The binder, an antibody Fv, covers a surface of strands and loops on a DUF4952 domain-containing protein from Leptospira. Hydrophobic side chains and two adjacent cysteines lie there beside an acidic loop.

Target: MSLSKEAWIFFIFKYFKVQMKRFVLLFIFLFLANTVSAHPPCGDFLKLHNKKPKYLEFIQCKKTQNAQISTLQAAYRVKGKYASEVEKYLINMFGMQPLKFVCCIWESVPNQKGERYGHYKNDSESYYTVSMGTEDTLHSEREDWYKIDWFYVTVELLLESP

Starting design: VH: QVQLQQSGAELVKPGASVKLSCKASGYTSSVNAFQWVKQRPGQGLEWIGEILYNKGDTNYNQKFKGKATLTVDTSSSTAYMQLSSLTSEDSAVYYCANHQVSSIYWGQGTTLTVSS VL: DVVMTQTPLSLPVSLGDQASISCRSSQSLSGFFFRNRLHWYLQKPGQSPKLLIYKVSDRQSGVPDRFSGSGSGTDFTLKISRVEAEDLGVYFCSQDFGYPVTFGGGTKLEIK

All structures and effects on binding described here come from computer prediction, not from laboratory measurement. Binder residues carry H: or L: for the heavy or light chain and are numbered sequentially along each; target residues have no prefix.

## Trial 1: L:Gly31

What does asparagine in place of L:Gly31 do in CDR-L1? It is predicted to boost binding. Glycine hydrogen-bonds to Thr154 through its backbone, whereas asparagine uses its side-chain amide, a plausible partner for a threonine hydroxyl. L:Ser28 also gains a backbone hydrogen bond to Asn66. The mutation is carried forward.

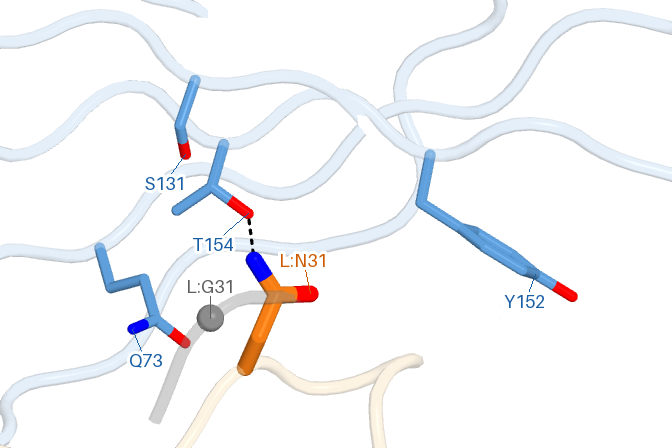
Asparagine in place of L:Gly31 near Thr154, with the old residue gray, the new one orange and target residues blue. Each close-up shows one of several predicted models, with close polar atoms joined by dashes; the text counts only contacts that most of the models share.

## Trial 2: H:Ala33 and L:Phe97

How does the design fare with phenylalanine in place of H:Ala33 (CDR-H1) and aspartate in place of L:Phe97 (CDR-L3)? It ranks about level with the best design so far, which stays. Alanine touches only Cys103, while the ring spans Phe101 through Cys104. Aspartate loses the backbone hydrogen bond to Arg116, so a gain and a loss may cancel.

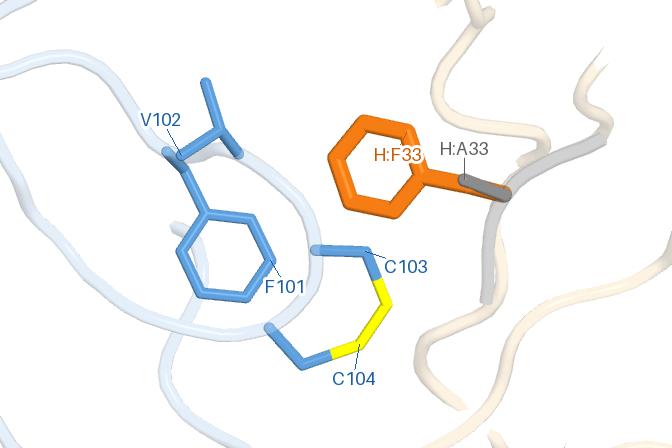
Phenylalanine in place of H:Ala33, beside Phe101 through Cys104.

## Trial 3: L:Ser30 and L:Arg37

What follows from valine in place of L:Ser30 and phenylalanine in place of L:Arg37, both in CDR-L1? The pair is computed to be unfavorable and is dropped. Valine loses serine's backbone hydrogen bond to Gln73. Phenylalanine keeps arginine's contact with Ile105 but cannot form its salt bridge with Asp136. Either loss could matter.

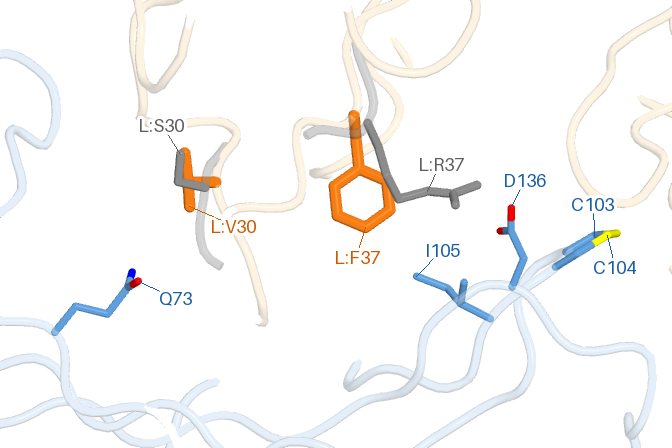
Valine in place of L:Ser30 and phenylalanine in place of L:Arg37, with Gln73, Ile105 and Asp136.

## Trial 4: L:Phe32

Does tyrosine in place of L:Phe32 change matters in CDR-L1? It is predicted to be harmless, but is not adopted. The ring leaves Gln60, Lys62 and Ala75 for Ser131, Met132, Tyr152 and Thr154, and its hydroxyl bonds to the Met132 backbone. The two placements seem comparably good.

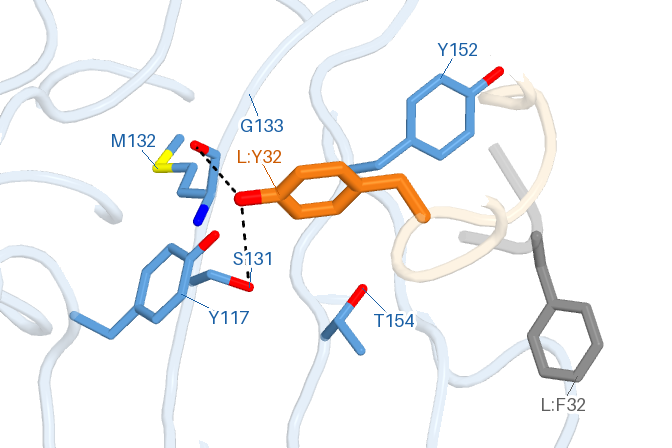
Tyrosine in place of L:Phe32 near Met132 and Tyr152, with the old binder laid onto the new pose.

## Trial 5: H:Glu50 and H:Val101

What about isoleucine in place of H:Glu50 (CDR-H2) with arginine in place of H:Val101 (CDR-H3)? This design is predicted to bind far worse and is discarded. Isoleucine cannot make glutamate's hydrogen bond to the Cys103 backbone. Valine nestles against Cys104, Asp136 and Leu138, but the long, charged arginine keeps only Leu138. The pose shifts, and either mutation could be responsible.

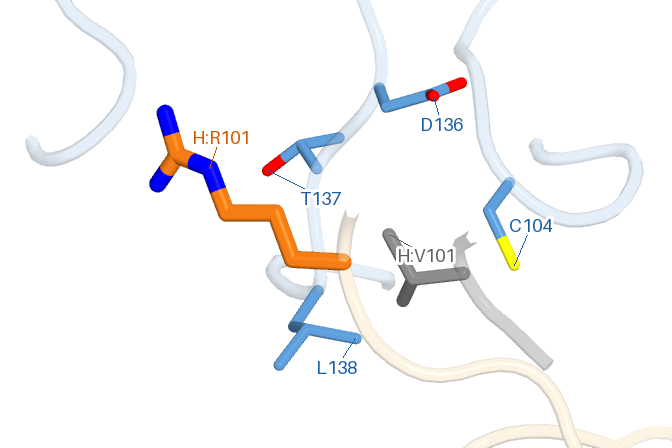
Arginine in place of H:Val101, with Cys104, Asp136 and Leu138.

## Trial 6: H:His99

How does glutamine in place of H:His99 perform in CDR-H3? The ranking hardly moves, so histidine stays. Both side chains rest against Cys103, suggesting that this contact does not need a ring.

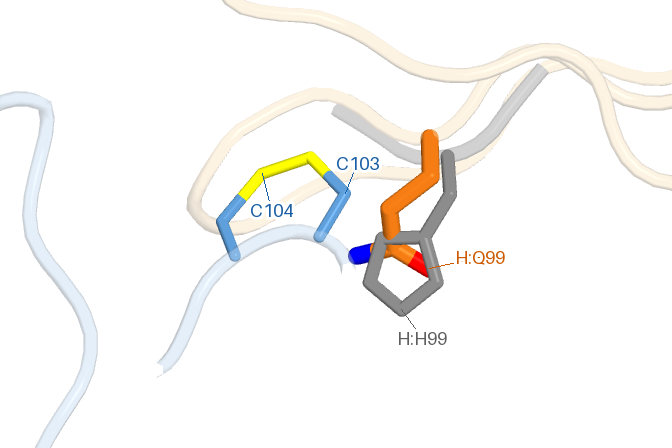
Glutamine in place of H:His99, beside Cys103 and Cys104.

## Trial 7: H:Leu52 and L:Phe97

What comes of tyrosine in place of H:Leu52 (CDR-H2) and tryptophan in place of L:Phe97? Together they are predicted to diminish binding sharply, and neither is kept. Tyrosine extends leucine's Phe101 contact to Val102 and Cys103 and bonds to the Cys103 backbone, but H:Glu50 loses its own bond there. Tryptophan gives up the backbone bond to Arg116. The larger rings may displace their neighbors.

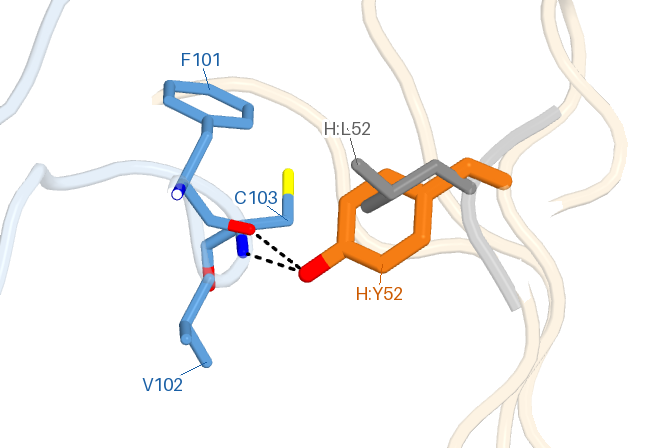
Tyrosine in place of H:Leu52, with Phe101, Val102 and Cys103.

## Trial 8: H:Lys55

What is the effect of glutamate in place of H:Lys55 in CDR-H2? The charge reversal is computed to be neutral, and lysine remains. A salt bridge with Glu141 gives way to a hydrogen bond with Ser140, leaving two negative charges close together. The bridge appears dispensable, or the new bond compensates.

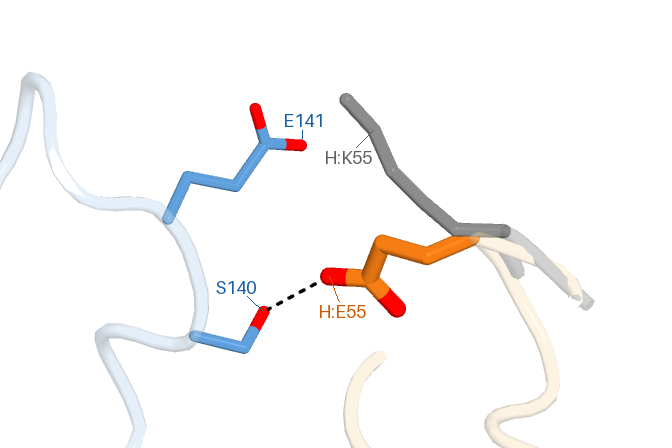
Glutamate in place of H:Lys55, near Ser140 and Glu141.

## Trial 9: L:Phe33 and L:Phe97

Where does the design stand with leucine in place of L:Phe33 (CDR-L1) and tyrosine in place of L:Phe97? It ranks lower and is set aside. Leucine retains the hydrophobic contacts with Ile59 and Tyr152 and adds Ala75, while tyrosine loses the backbone bond to Arg116. H:Glu50 again lets go of Cys103, which may contribute.

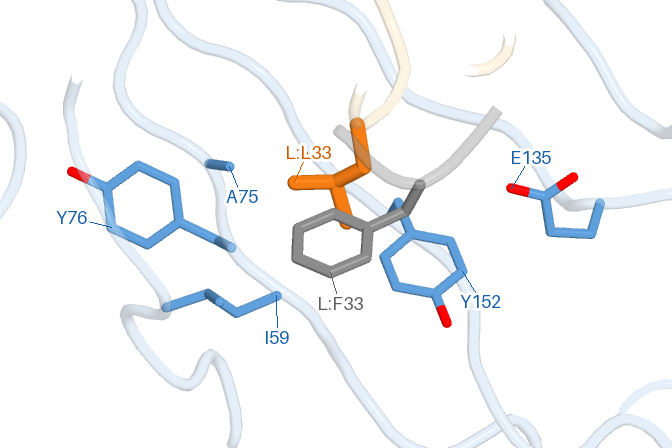
Leucine in place of L:Phe33, among Ile59, Ala75 and Tyr152.

## Trial 10: H:His99 and L:Ser30

What happens with tyrosine in place of both H:His99 and L:Ser30? The combination is predicted to be very harmful and is not retained. H:Tyr99 reaches Cys104 as well as Cys103, and L:Tyr30 trades the Gln73 backbone-mediated bond for a hydrogen bond to Lys62. Meanwhile H:Val31 loses Phe101 and Leu138, so the added bulk may unseat the heavy chain.

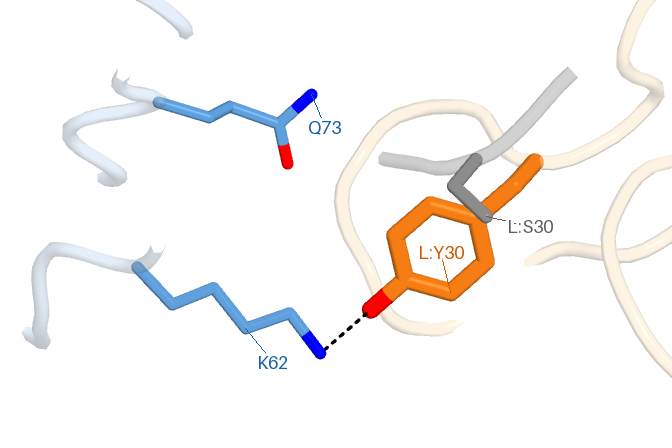
Tyrosine in place of L:Ser30, with Lys62 and Gln73.

## Trial 11: H:His99 and L:Phe32

And phenylalanine in place of H:His99, with glycine in place of L:Phe32? This pair ranks much lower and is also dropped. The new ring only grazes the cysteines. Glycine gains a backbone bond to Gln73 but leaves no side chain against Gln60, Lys62 and Ala75. H:Val31 loses the same partners as in trial 10, hinting that a six-membered ring fits poorly at H:99, though neither trial isolates it.

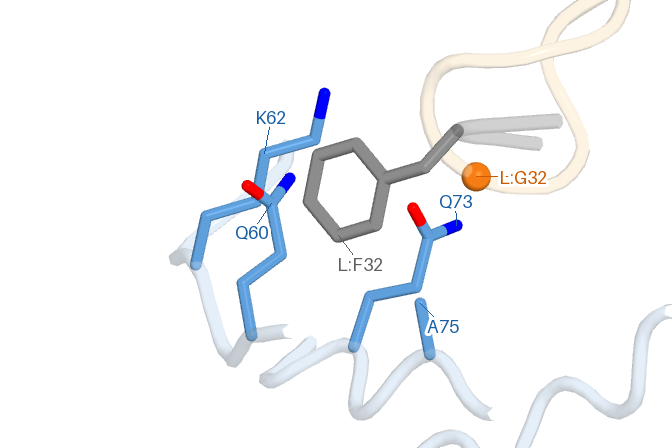
Glycine in place of L:Phe32, with Gln60, Lys62, Gln73 and Ala75.

## Trial 12: L:Arg37

What does serine in place of L:Arg37 do? It is predicted to diminish binding, so arginine stays. Short and uncharged, serine keeps neither the Ile105 contact nor the Asp136 salt bridge, and H:Glu50 loses its hold on Cys103. Taken with trial 3, this suggests that the site wants a long, positive side chain.

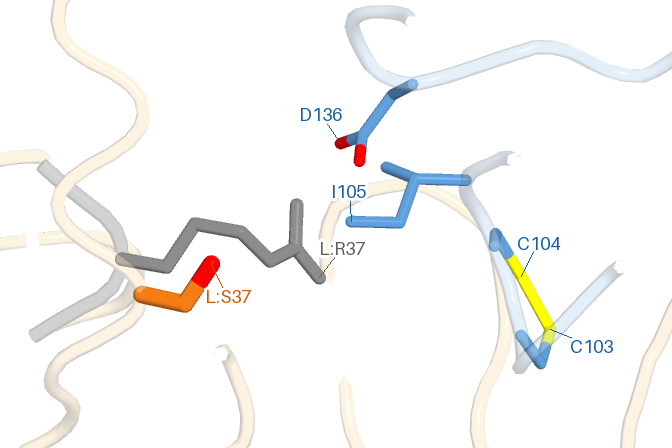
Serine in place of L:Arg37, near Ile105 and Asp136.

## Trial 13: L:Asn31 and L:Phe97

How do glycine in place of L:Asn31 and leucine in place of L:Phe97 fare together? They are computed to be unfavorable and are not kept. The hydrogen bonds to Thr154 and Arg116 both disappear, and L:Tyr99 loses Val109. The cost cannot be assigned to either mutation alone.

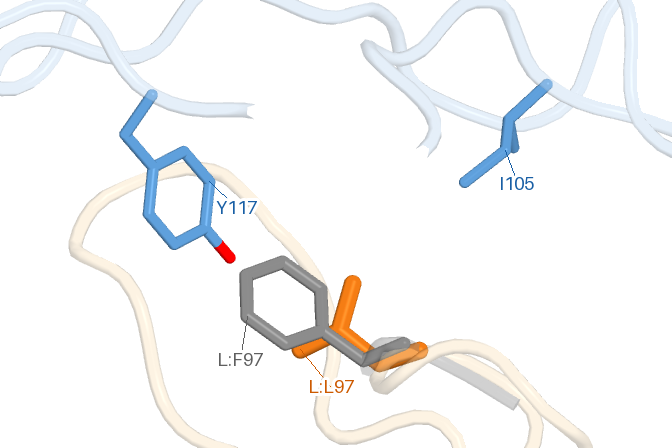
Leucine in place of L:Phe97, with Ile105 and Tyr117.

## Trial 14: H:Leu52

What results from glycine in place of H:Leu52? The design is predicted to bind far worse, and leucine is retained. No reliable binding pose emerges, so new contacts cannot be described. Leucine's hydrophobic contact with Phe101 is probably an anchor, though glycine's flexibility could also unsettle the loop.

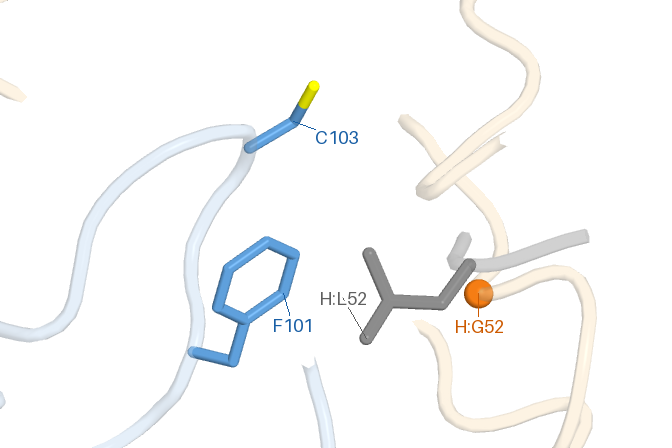
Glycine in place of H:Leu52, with Phe101 and Cys103.

## Trial 15: L:Tyr99

What does phenylalanine in place of L:Tyr99 bring to CDR-L3? It is predicted to be helpful and joins the best design so far. Both rings lie against Val102, Val109 and Pro110, a nonpolar patch that plausibly prefers a ring without a hydroxyl. H:Asn59 also gains a bond to the Phe101 backbone.

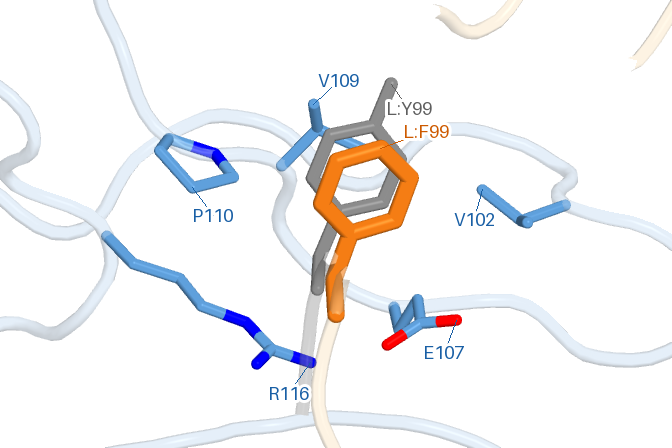
Phenylalanine in place of L:Tyr99, against Val102, Val109 and Pro110.

## Trial 16: L:Gln27

Does asparagine in place of L:Gln27 matter in CDR-L1? It ranks about the same, and glutamine stays. Both amides merely brush the target around Asn66, so shortening the side chain probably has little to disturb.

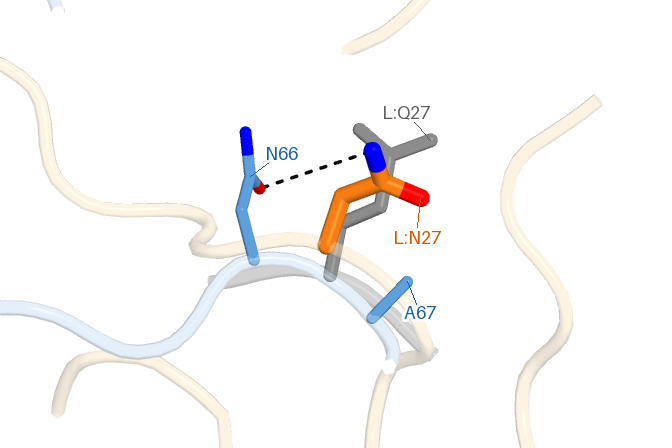
Asparagine in place of L:Gln27, near Asn66 and Ala67.

## Trial 17: H:His99 and L:Asn31

What about lysine in place of H:His99, with glycine in place of L:Asn31? The design is predicted to bind better, and both mutations are kept. Lysine rests on Cys103 as histidine does, while glycine gives up Thr154 and makes no lasting contact. These contacts do not explain the gain. A positive charge may suit the acidic loop in this region, but lysine is never tried alone.

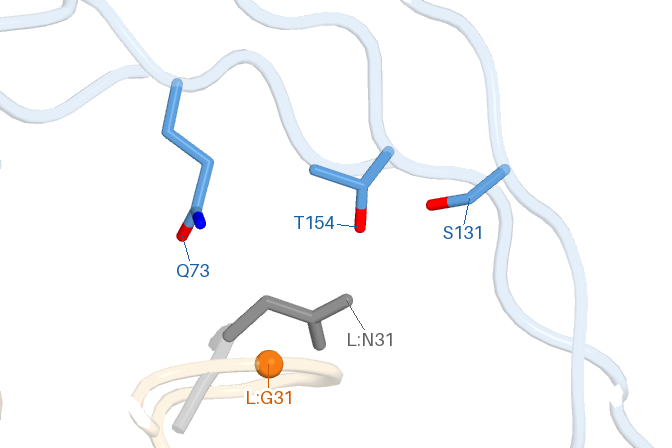
Glycine in place of L:Asn31, with Gln73, Ser131 and Thr154.

## What the target wants

The design from trial 17 is the best overall and ranks far above the start, with a confidently predicted interface. Because L:Gly31 is restored, it differs only by H:Lys99 and L:Phe99.

Final design: VH: QVQLQQSGAELVKPGASVKLSCKASGYTSSVNAFQWVKQRPGQGLEWIGEILYNKGDTNYNQKFKGKATLTVDTSSSTAYMQLSSLTSEDSAVYYCANKQVSSIYWGQGTTLTVSS VL: DVVMTQTPLSLPVSLGDQASISCRSSQSLSGFFFRNRLHWYLQKPGQSPKLLIYKVSDRQSGVPDRFSGSGSGTDFTLKISRVEAEDLGVYFCSQDFGFPVTFGGGTKLEIK

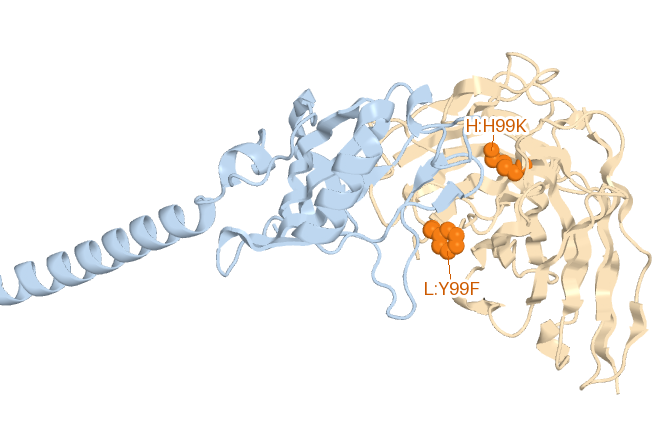
The whole final complex, with the target pale blue, the binder pale orange and side chains that differ from the start as orange spheres.

The predictions favor hydrophobic cover for the target's nonpolar patches: H:Leu52 on Phe101, and L:Phe99 on Val102, Val109 and Pro110. They also favor a long, positive side chain at L:37, where arginine lies against Ile105 and, in the final design, pairs with Glu135 and Asp136.

Around the cysteines, the favored design has H:Glu50 bonded to the Cys103 backbone, a compact H:Val101 on Cys104 and a slender H:Lys99, although evidence for these choices comes mostly from paired mutations. H:Lys55 and L:Gln27 tolerate the changes tried, and L:32 accepts either phenylalanine or tyrosine.

The predictions argue against stripping the side chain from H:52 or the charge from L:37. More tentatively, they discourage phenylalanine or tyrosine at H:99, and any change that breaks the bond between H:Glu50 and Cys103.